The binder covers a face of β-strands and their neighbouring loops on a DUF1579 domain-containing protein from Microvirga. This surface mixes aromatic and aliphatic side chains with several arginines. The binder is a nanobody with three binding loops, CDR1 to CDR3. All structures and binding effects here are computed rather than measured, so they may be mistaken.

Target sequence: MKKFLCLAVALGITSSFAAGQVQALATWIGSWDYVLRHDQDGKPQAAFARLRGDNEALLWLTCSRMPVGEDLPEVVSMTAAVSQKSYLGPSAPRGRSTIYWFDDGSPELSYWVYRGRVGRLANSEQVSLFLKKLSGARSLVIELSNYRYETQRSEFQLNAADTKAVAERFRQDCRDIAGRVSADQSLIH

Starting nanobody: QVQLVESGGGLVQAGGSLKVSCAASGRLFDSDFMAWFRQAPGKEREFVSGILMPDIPFYADSVKGRFTISRDNTKNTVSLQMDSLKPEDTAVYYCAASSRISALGDGPSDYDYWGQGTQVTVSS

Structure prediction before any mutation:
Amino acid sequence: MKKFLCLAVALGITSSFAAGQVQALATWIGSWDYVLRHDQDGKPQAAFARLRGDNEALLWLTCSRMPVGEDLPEVVSMTAAVSQKSYLGPSAPRGRSTIYWFDDGSPELSYWVYRGRVGRLANSEQVSLFLKKLSGARSLVIELSNYRYETQRSEFQLNAADTKAVAERFRQDCRDIAGRVSADQSLIH
Amino acid sequence: QVQLVESGGGLVQAGGSLKVSCAASGRLFDSDFMAWFRQAPGKEREFVSGILMPDIPFYADSVKGRFTISRDNTKNTVSLQMDSLKPEDTAVYYCAASSRISALGDGPSDYDYWGQGTQVTVSS
């Protein structure tokens, strides 16, 4: 029993240790779950942060390298997303009007892309701004609407120090995923 | 309680294509991780592909570029399109689901729900 401490400490995660297999380690930053996934060459491939809200809502931050075709370079996708239990249906590709606010602040309006029970913000500039506001707040309320304009409200309590730490790690990991991995972080494999 | 039922397996010649599908019933959210595993005779069950939310796919290196996972949120269905099939792809293919973030690893012990499997056979 070598170093399966990651298994026991990180919610009982069972890690597969074989040549060429992808490995992921889950950890916690306060109430946030955090996973950094590496490819078989030991380079960061994807980062996921997740926070539970009310009524089974989940707030996701995701950054991943994604293949787009056999002869095309991978693209990096950075998103914020809210999943919740009510069916919303698909939006148009440019999204559906979505209202949210932090703390006692004014409501904000932007376009989020809906699929099933998920609303997703995928423009990287907008995600970066969302992260900055999230790091400074104690609460987030977001209202997602279905095709009949019936709204579903999701509420998240934010610990400022924990959320700041998650945002800092997520930004750094997303930079590493995007292509500075070998210069800044040695390949341990 | 979630039930998973696979379909679409069969016999195909090498170089051919096949699509397997998994229908889920019960309380499975779009945010849950769904995956395909496979088990060849005499081998351990291995990760093939997974999908987080409708649009974040993962692939084992042995199938990357040949297999495509997709998720239909309206029918609670996950599909695996398998192209350029090789005899080495012969196995029982299992659908699995988990709400645990640890399932973003490749280990079958992180998955709570399993289908009965569907046989895929690739002849020379």
């Amino acid at each position: 029993m070598k170093k399966f401490l990651c298994l026991a400490v990180a919610l009982g995660i069972t890690s597969s240790f074989a040549a060429g297999q992808v490995q992921a380690l889950a950890t916690w930053i306060g109430s946030w779950d955090y996973v950094l996934r590496h490819d078989q060459d030991g380079k960061p491939q994807a980062a996921f942060a997740r926070l539970r809200g009310d009524n089974e809502a989940l707030l996701w931050l995701t950054c991943s390298r994604m293949p787009v075709g056999e002869d095309l370079p991978e693209v990096v996708s950075m998103t914020a997303a809210v999943s919740q239990k009510s069916y919303l249906g698909p939006s148009a590709p440019r999204g559906r009007s979505t209202i949210y606010w932090f703390d006692d602040g004014s409501p904000e309006l932007s376009y989020w892309v809906y699929r099933g029970r998920v609303g997703r913000l995928a423009n990287s500039e907008q995600v970066s701004l969302f992260l900055k506001k999230l790091s400074g707040a104690r609460s987030l309320v977001i209202e997602l609407s279905n095709y009949r304009y019936e709204t579903q409200r999701s509420e998240f309590q934010l610990n400022a120090a924990d959320t700041k730490a998650v945002a800092e790690r997520f930004r750094q990991d997303c930079r590493d995923i995007a292509g500075r991995v070998s210069a800044d972080q040695s390949l341990i494999h | 309680q979630v039930q998973l039922v696979e379909s679409g397996g069969g016999l195909v010649q090498a170089g051919g294509s096949l699509k397997v599908s998994c229908a889920a019933s019960g309380r499975l959210f779009d945010s849950d991780f769904m995956a395909w595993f496979r088990q060849a005779p005499g081998k351990e069950r291995e990760f093939v592909s997974g999908i987080l939310m409708p649009d974040i796919p993962f692939y084992a290196d042995s199938v990357k570029g040949r297999f495509t996972i997709s998720r239909d949120n309206t029918k609670n269905t996950v599909s695996l399109q398998m192209d350029s099939l090789k005899p080495e792809d012969t196995a029982v293919y299992y659908c699995a689901a988990s709400s645990r973030i640890s399932a973003l690893g490749d280990g079958p012990s992180d998955y709570d729900y399993w289908g009965q499997g569907t046989q895929v056979t690739v002849s020379s």

Residues are numbered sequentially along each chain, without an antibody numbering scheme. Every swap is in the binder, and each variant is made from and compared with the working design, the best one so far.

## Variant 1

Q: What does R27S in CDR1 do?

A: Computed binding stays about the same, and the working design is unchanged. R27 forms a salt bridge with target E56, whereas serine makes no steady contact. Binder D32 gains contacts with target R50 and W60, which may offset the loss.

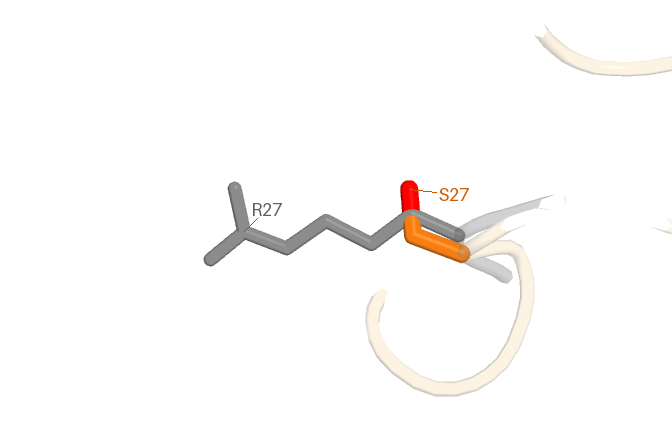
R27S, with the old binder laid onto the new pose and no target residue near enough to draw; close-ups show old side chains in gray, new ones in orange and target residues in blue. In every panel, a dashed line is a polar contact in that particular model; the discussion ignores those that don't recur across predictions.

## Variant 2

Q: How does I101L in CDR3 fare?

A: It is predicted to bind more tightly and becomes the working design. Isoleucine rests against target D33, V35 and R50; leucine keeps all three and adds Y34 and W60. Leucine branches farther from the backbone, which probably helps it reach these aromatic residues.

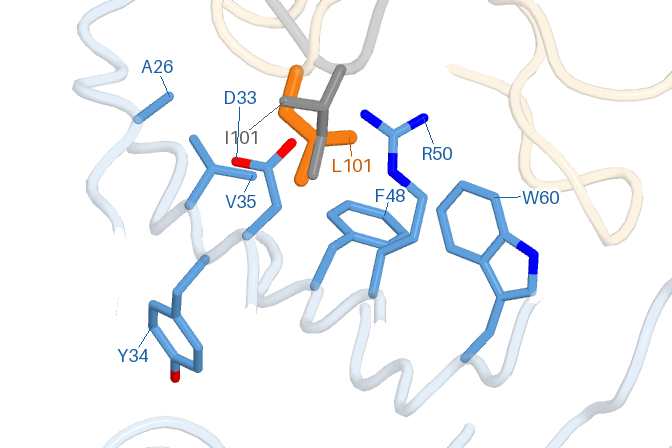
I101L among target D33, Y34, V35, R50 and W60.

## Variant 3

Q: What follows from D30N in CDR1?

A: The variant comes out far behind in the prediction and is dropped. D30 forms a salt bridge with target R117, which neutral asparagine cannot reproduce. Losing the charge may matter, but the variant has no reliable modelled pose, so the cause is uncertain.

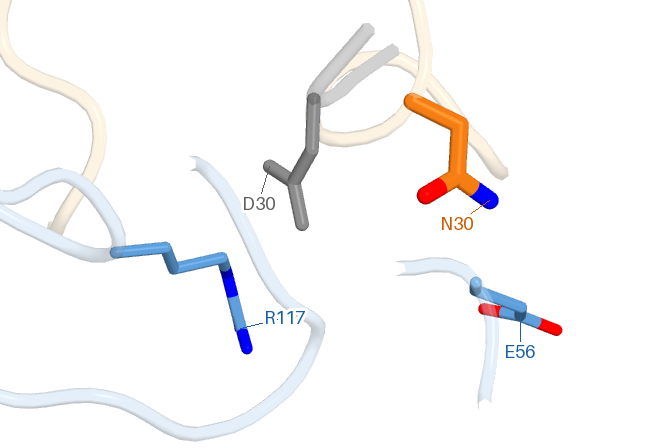
D30N with target E56 and R117.

## Variant 4

Q: What happens with D55S in CDR2?

A: Computed binding goes down, so D55 stays. Its salt bridge with target R115 gives way to a hydrogen bond from serine to target R120, and binder D30 loses its bridge to target R117. Serine may be too small to engage these arginines as well.

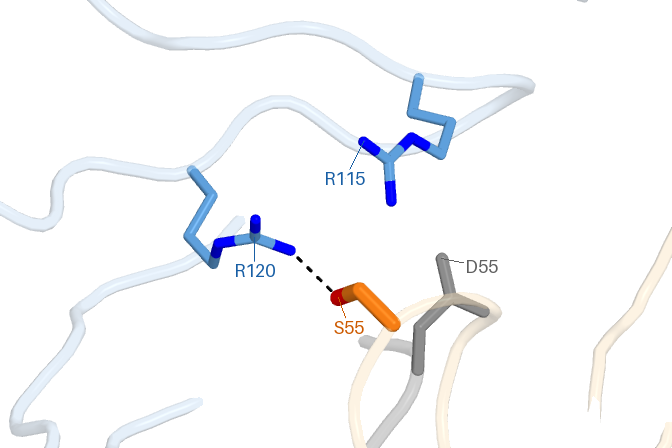
D55S beside target R115 and R120.

## Variant 5

Q: Does S31A in CDR1 change anything?

A: The prediction is essentially level, and the swap is not kept. Serine only grazes target L58 and W60, and alanine has no lasting contact. The salt bridge from binder D30 to target R117 also disappears, suggesting that this bridge alone cannot explain the D30N result.

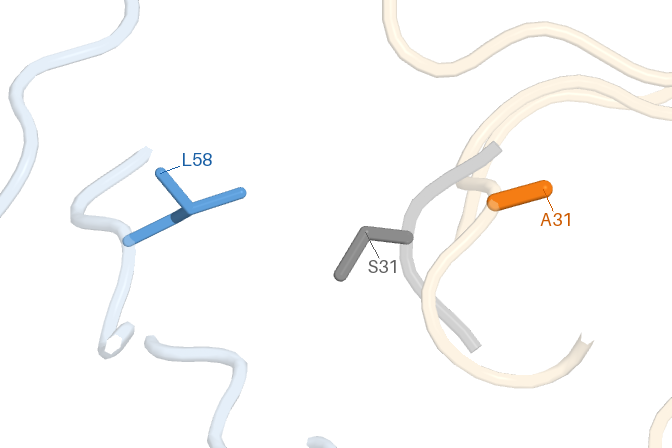
S31A near target L58.

## Variant 6

Q: What is the effect of I56L in CDR2?

A: This swap is predicted to destabilize the complex and is set aside. Both side chains lie against target F48, but with leucine the neighbouring binder P57 loses contact with target M66. Isoleucine's branching near the backbone may help hold this stretch of loop in place.

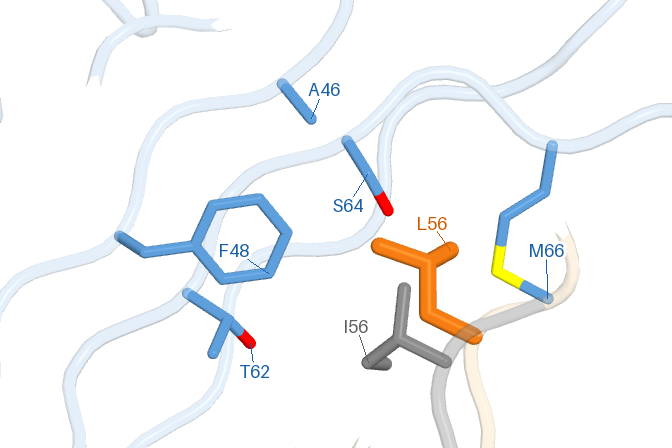
I56L with target A46, F48, T62, S64 and M66.

## Variant 7

Q: How does D55L in CDR2 compare?

A: It is predicted to bind about as well, and the working design keeps D55. Leucine trades the salt bridge with target R115 for packing against R115 and R120. Arginine has a hydrocarbon stem beneath its charged tip, so nonpolar contact can plausibly replace the charge pairing in a way that small serine cannot.

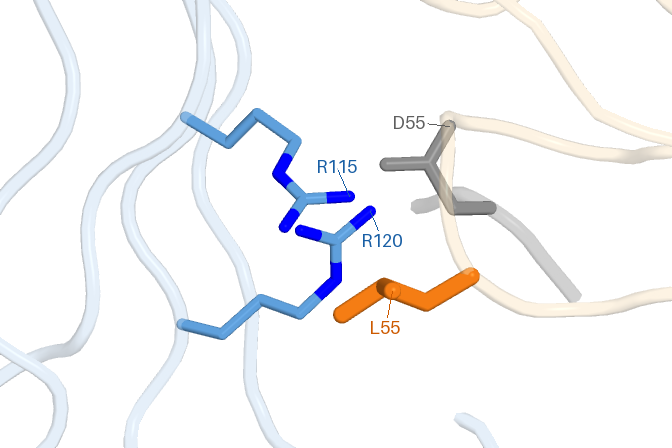
D55L beside target R115 and R120.

## Variant 8

Q: What do D55G in CDR2 and L101N in CDR3 do together?

A: The pair is predicted to bind more weakly, and neither swap is kept. Glycine gives up the bridge to target R115 and only brushes R120. Asparagine skims target D33 and R50, losing leucine's contacts with Y34, V35 and W60. Binder I56 also leaves target F48. Both swaps thin the interface, so the blame cannot be divided.

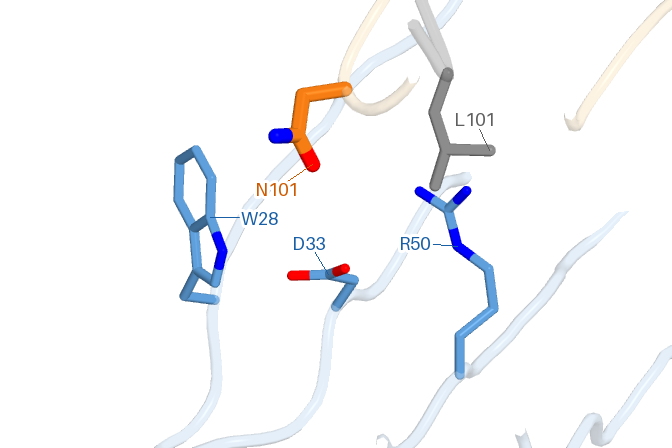
L101N with target W28, D33 and R50, the old binder laid onto the new pose.

## Variant 9

Q: How do D30E and S31D in CDR1 fare together?

A: They come out ahead in the prediction, and both enter the working design. The longer E30 retains the salt bridge with target R117 and also lies against that residue. Where serine made only glancing contact, D31 presses on target L58 and W60 and hydrogen-bonds to S83. The binder gains further contacts with target A81, Q45 and Q40. The loop seems to sit more snugly, though neither swap can be credited alone.

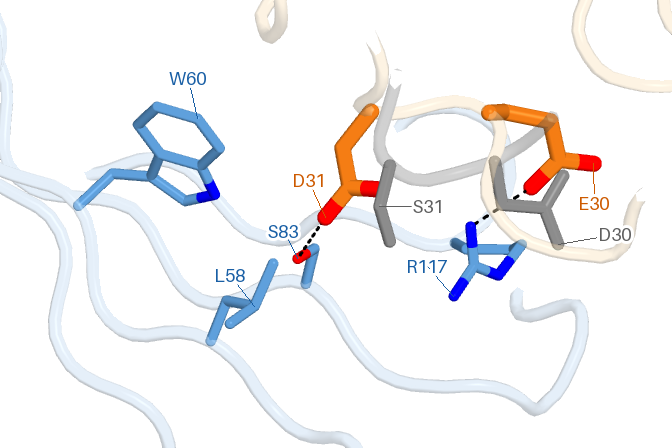
D30E and S31D with target L58, W60, S83 and R117.

## Variant 10

Q: What comes of M53L in CDR2?

A: Computed binding goes up, and L53 is carried forward. Methionine touches target W60, A81 and V118, while leucine keeps only W60. However, binder P54 shifts from target R120 onto R115 and V118, and binder D55 moves its salt bridge from R115 to R120. The gain may come from this resettling of the loop, since position 53 itself touches less.

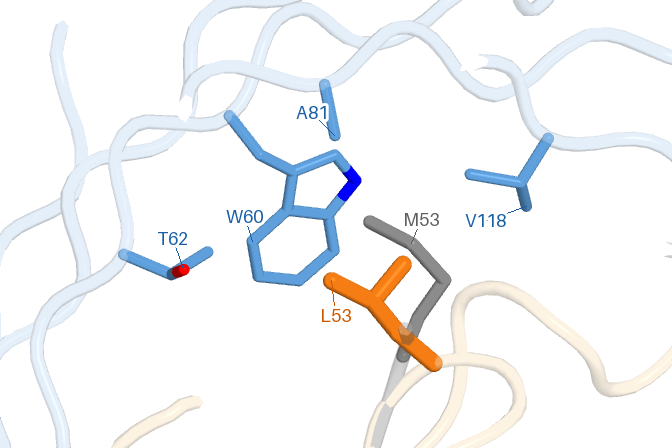
M53L with target W60, T62, A81 and V118.

## Variant 11

Q: What does L28V in CDR1 do?

A: Predicted binding hardly moves, so L28 remains. Neither leucine nor valine makes steady contact with the target, so shortening this side chain apparently leaves the interface undisturbed.

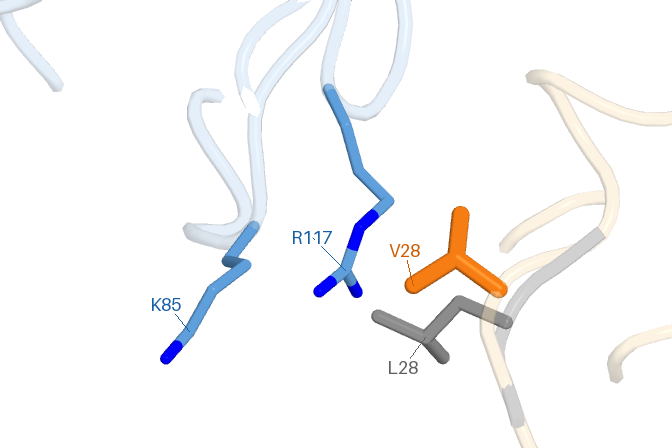
L28V with target K85 and R117.

## Variant 12

Q: What results from L28Q in CDR1 with I56M in CDR2?

A: The combination is predicted to destabilize the complex greatly and is discarded. Position 28 still has no steady contact, and methionine touches target F48 and T62 just as isoleucine does. Elsewhere, binder P54 loses target V118, and binder G105 loses its backbone hydrogen bond to target V22. The earlier I56L result casts suspicion on position 56, but neither swap is isolated here.

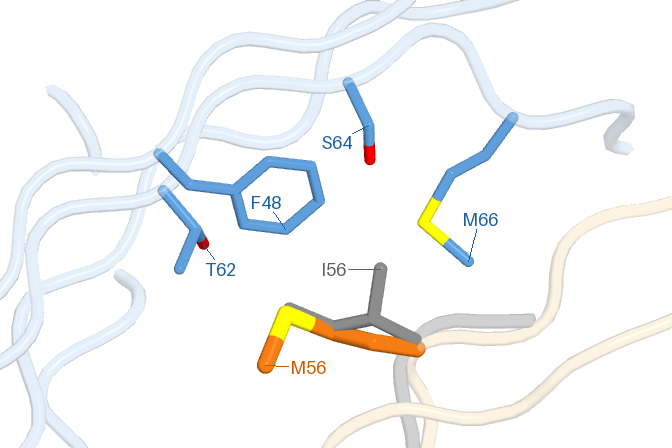
I56M with target F48, T62, S64 and M66.

## Variant 13

Q: How does S102E in CDR3 turn out?

A: Computed binding falls steeply, and S102 stays. Serine makes only faint contact with target A26. A larger, charged side chain may not fit there, but no trustworthy pose emerges for the variant, so contacts cannot confirm this.

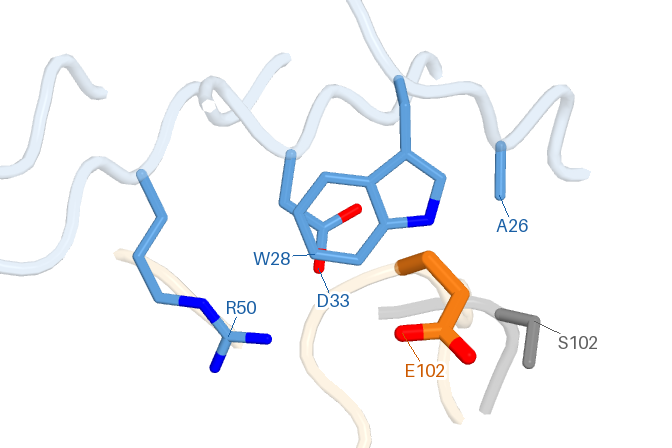
S102E with target A26, W28, D33 and R50, the variant laid onto the earlier design's pose.

## Variant 14

Q: What happens with G105K in CDR3?

A: The variant is predicted to bind much more weakly and is not adopted. The backbone of G105 hydrogen-bonds to the backbone of target V22. Lysine loses that bond and merely brushes target A24, L25, A26 and V35, while the binder's framework loses a contact with target A19 and a hydrogen bond to Q40. Glycine's lack of a side chain probably lets the two backbones meet.

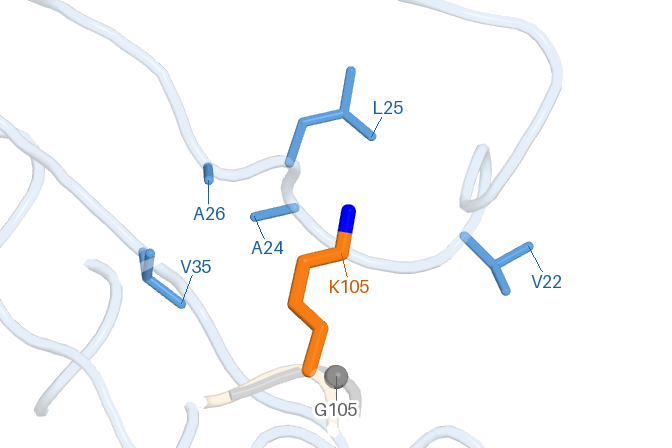
G105K among target V22, A24, L25, A26 and V35.

## Variant 15

Q: What is the effect of L28D in CDR1?

A: It finishes roughly even in the prediction, leaving the working design as it is. Unlike leucine, aspartate reaches target R117 and forms a salt bridge. Meanwhile, binder E46 loses target A19 and binder L104 loses target V35. These changes may cancel, or a second acid may add little when binder E30 already pairs with R117.

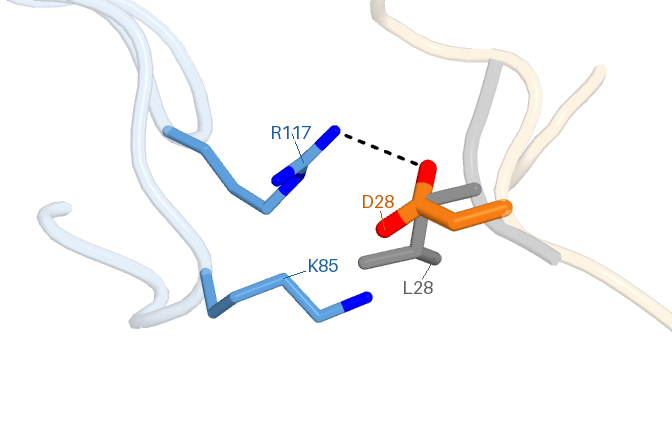
L28D with target K85 and R117.

## Variant 16

Q: What do P54E in CDR2 and D106G in CDR3 do together?

A: They land far behind in the prediction, and neither is kept. Proline nestles against target R115 and V118, whereas glutamate scarcely reaches R115 despite its opposite charge. Glycine removes D106's salt bridge with target R37. The backbone bond from binder G105 to target V22 goes too, as does binder E46's contact with target A19. Either swap, or both, could be responsible.

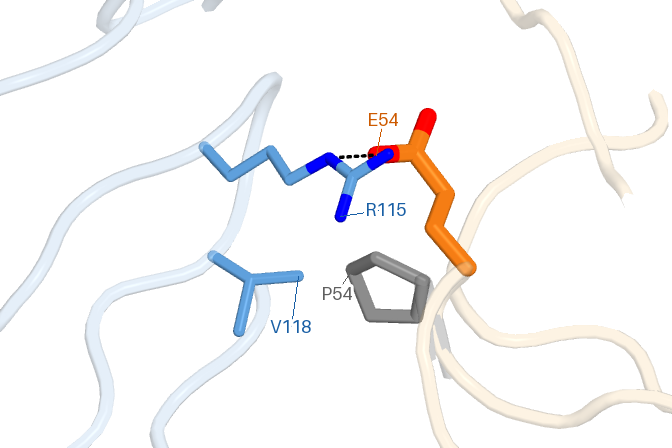
P54E with target R115 and V118.

## The overall best design

The best design is variant 10, which carries D30E, S31D, M53L and I101L. It is predicted to bind far more tightly than the starting nanobody, and its interface is modelled with confidence.

Final sequence: QVQLVESGGGLVQAGGSLKVSCAASGRLFEDDFMAWFRQAPGKEREFVSGILLPDIPFYADSVKGRFTISRDNTKNTVSLQMDSLKPEDTAVYYCAASSRLSALGDGPSDYDYWGQGTQVTVSS

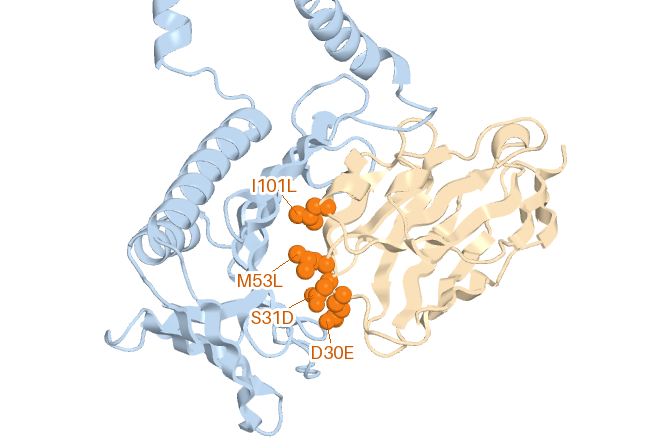
The whole final complex, with the target in pale blue, the binder in pale orange and the side chains that differ from the start as orange spheres.

## What this target wants

The predictions favor nonpolar side chains over the target's V35, F48 and W60. Binder L52, L53, I56, F58, L101 and L104 cover this patch. Shape matters as well as greasiness: leucine is preferred to isoleucine at 101 and to methionine at 53, but isoleucine is preferred to leucine at 56.

Around that patch, the favored design pairs binder E30 with target R117, D55 with R120 and D106 with R37, while binder D31 hydrogen-bonds to target S83. The support for E30 and D31 is joint, and D106 and P54 are only ever replaced together. Position 55 also tolerates leucine, and the single swaps at binder 27 and 28 make little predicted difference.

The predictions favor keeping small residues in CDR3, with serine at 102 and glycine at 105, whose backbone meets target V22. They argue against long, charged side chains at those two positions, asparagine at 30 and serine at 55. An added salt bridge is no guarantee of a predicted gain, so each swap is best judged by what happens across the whole interface.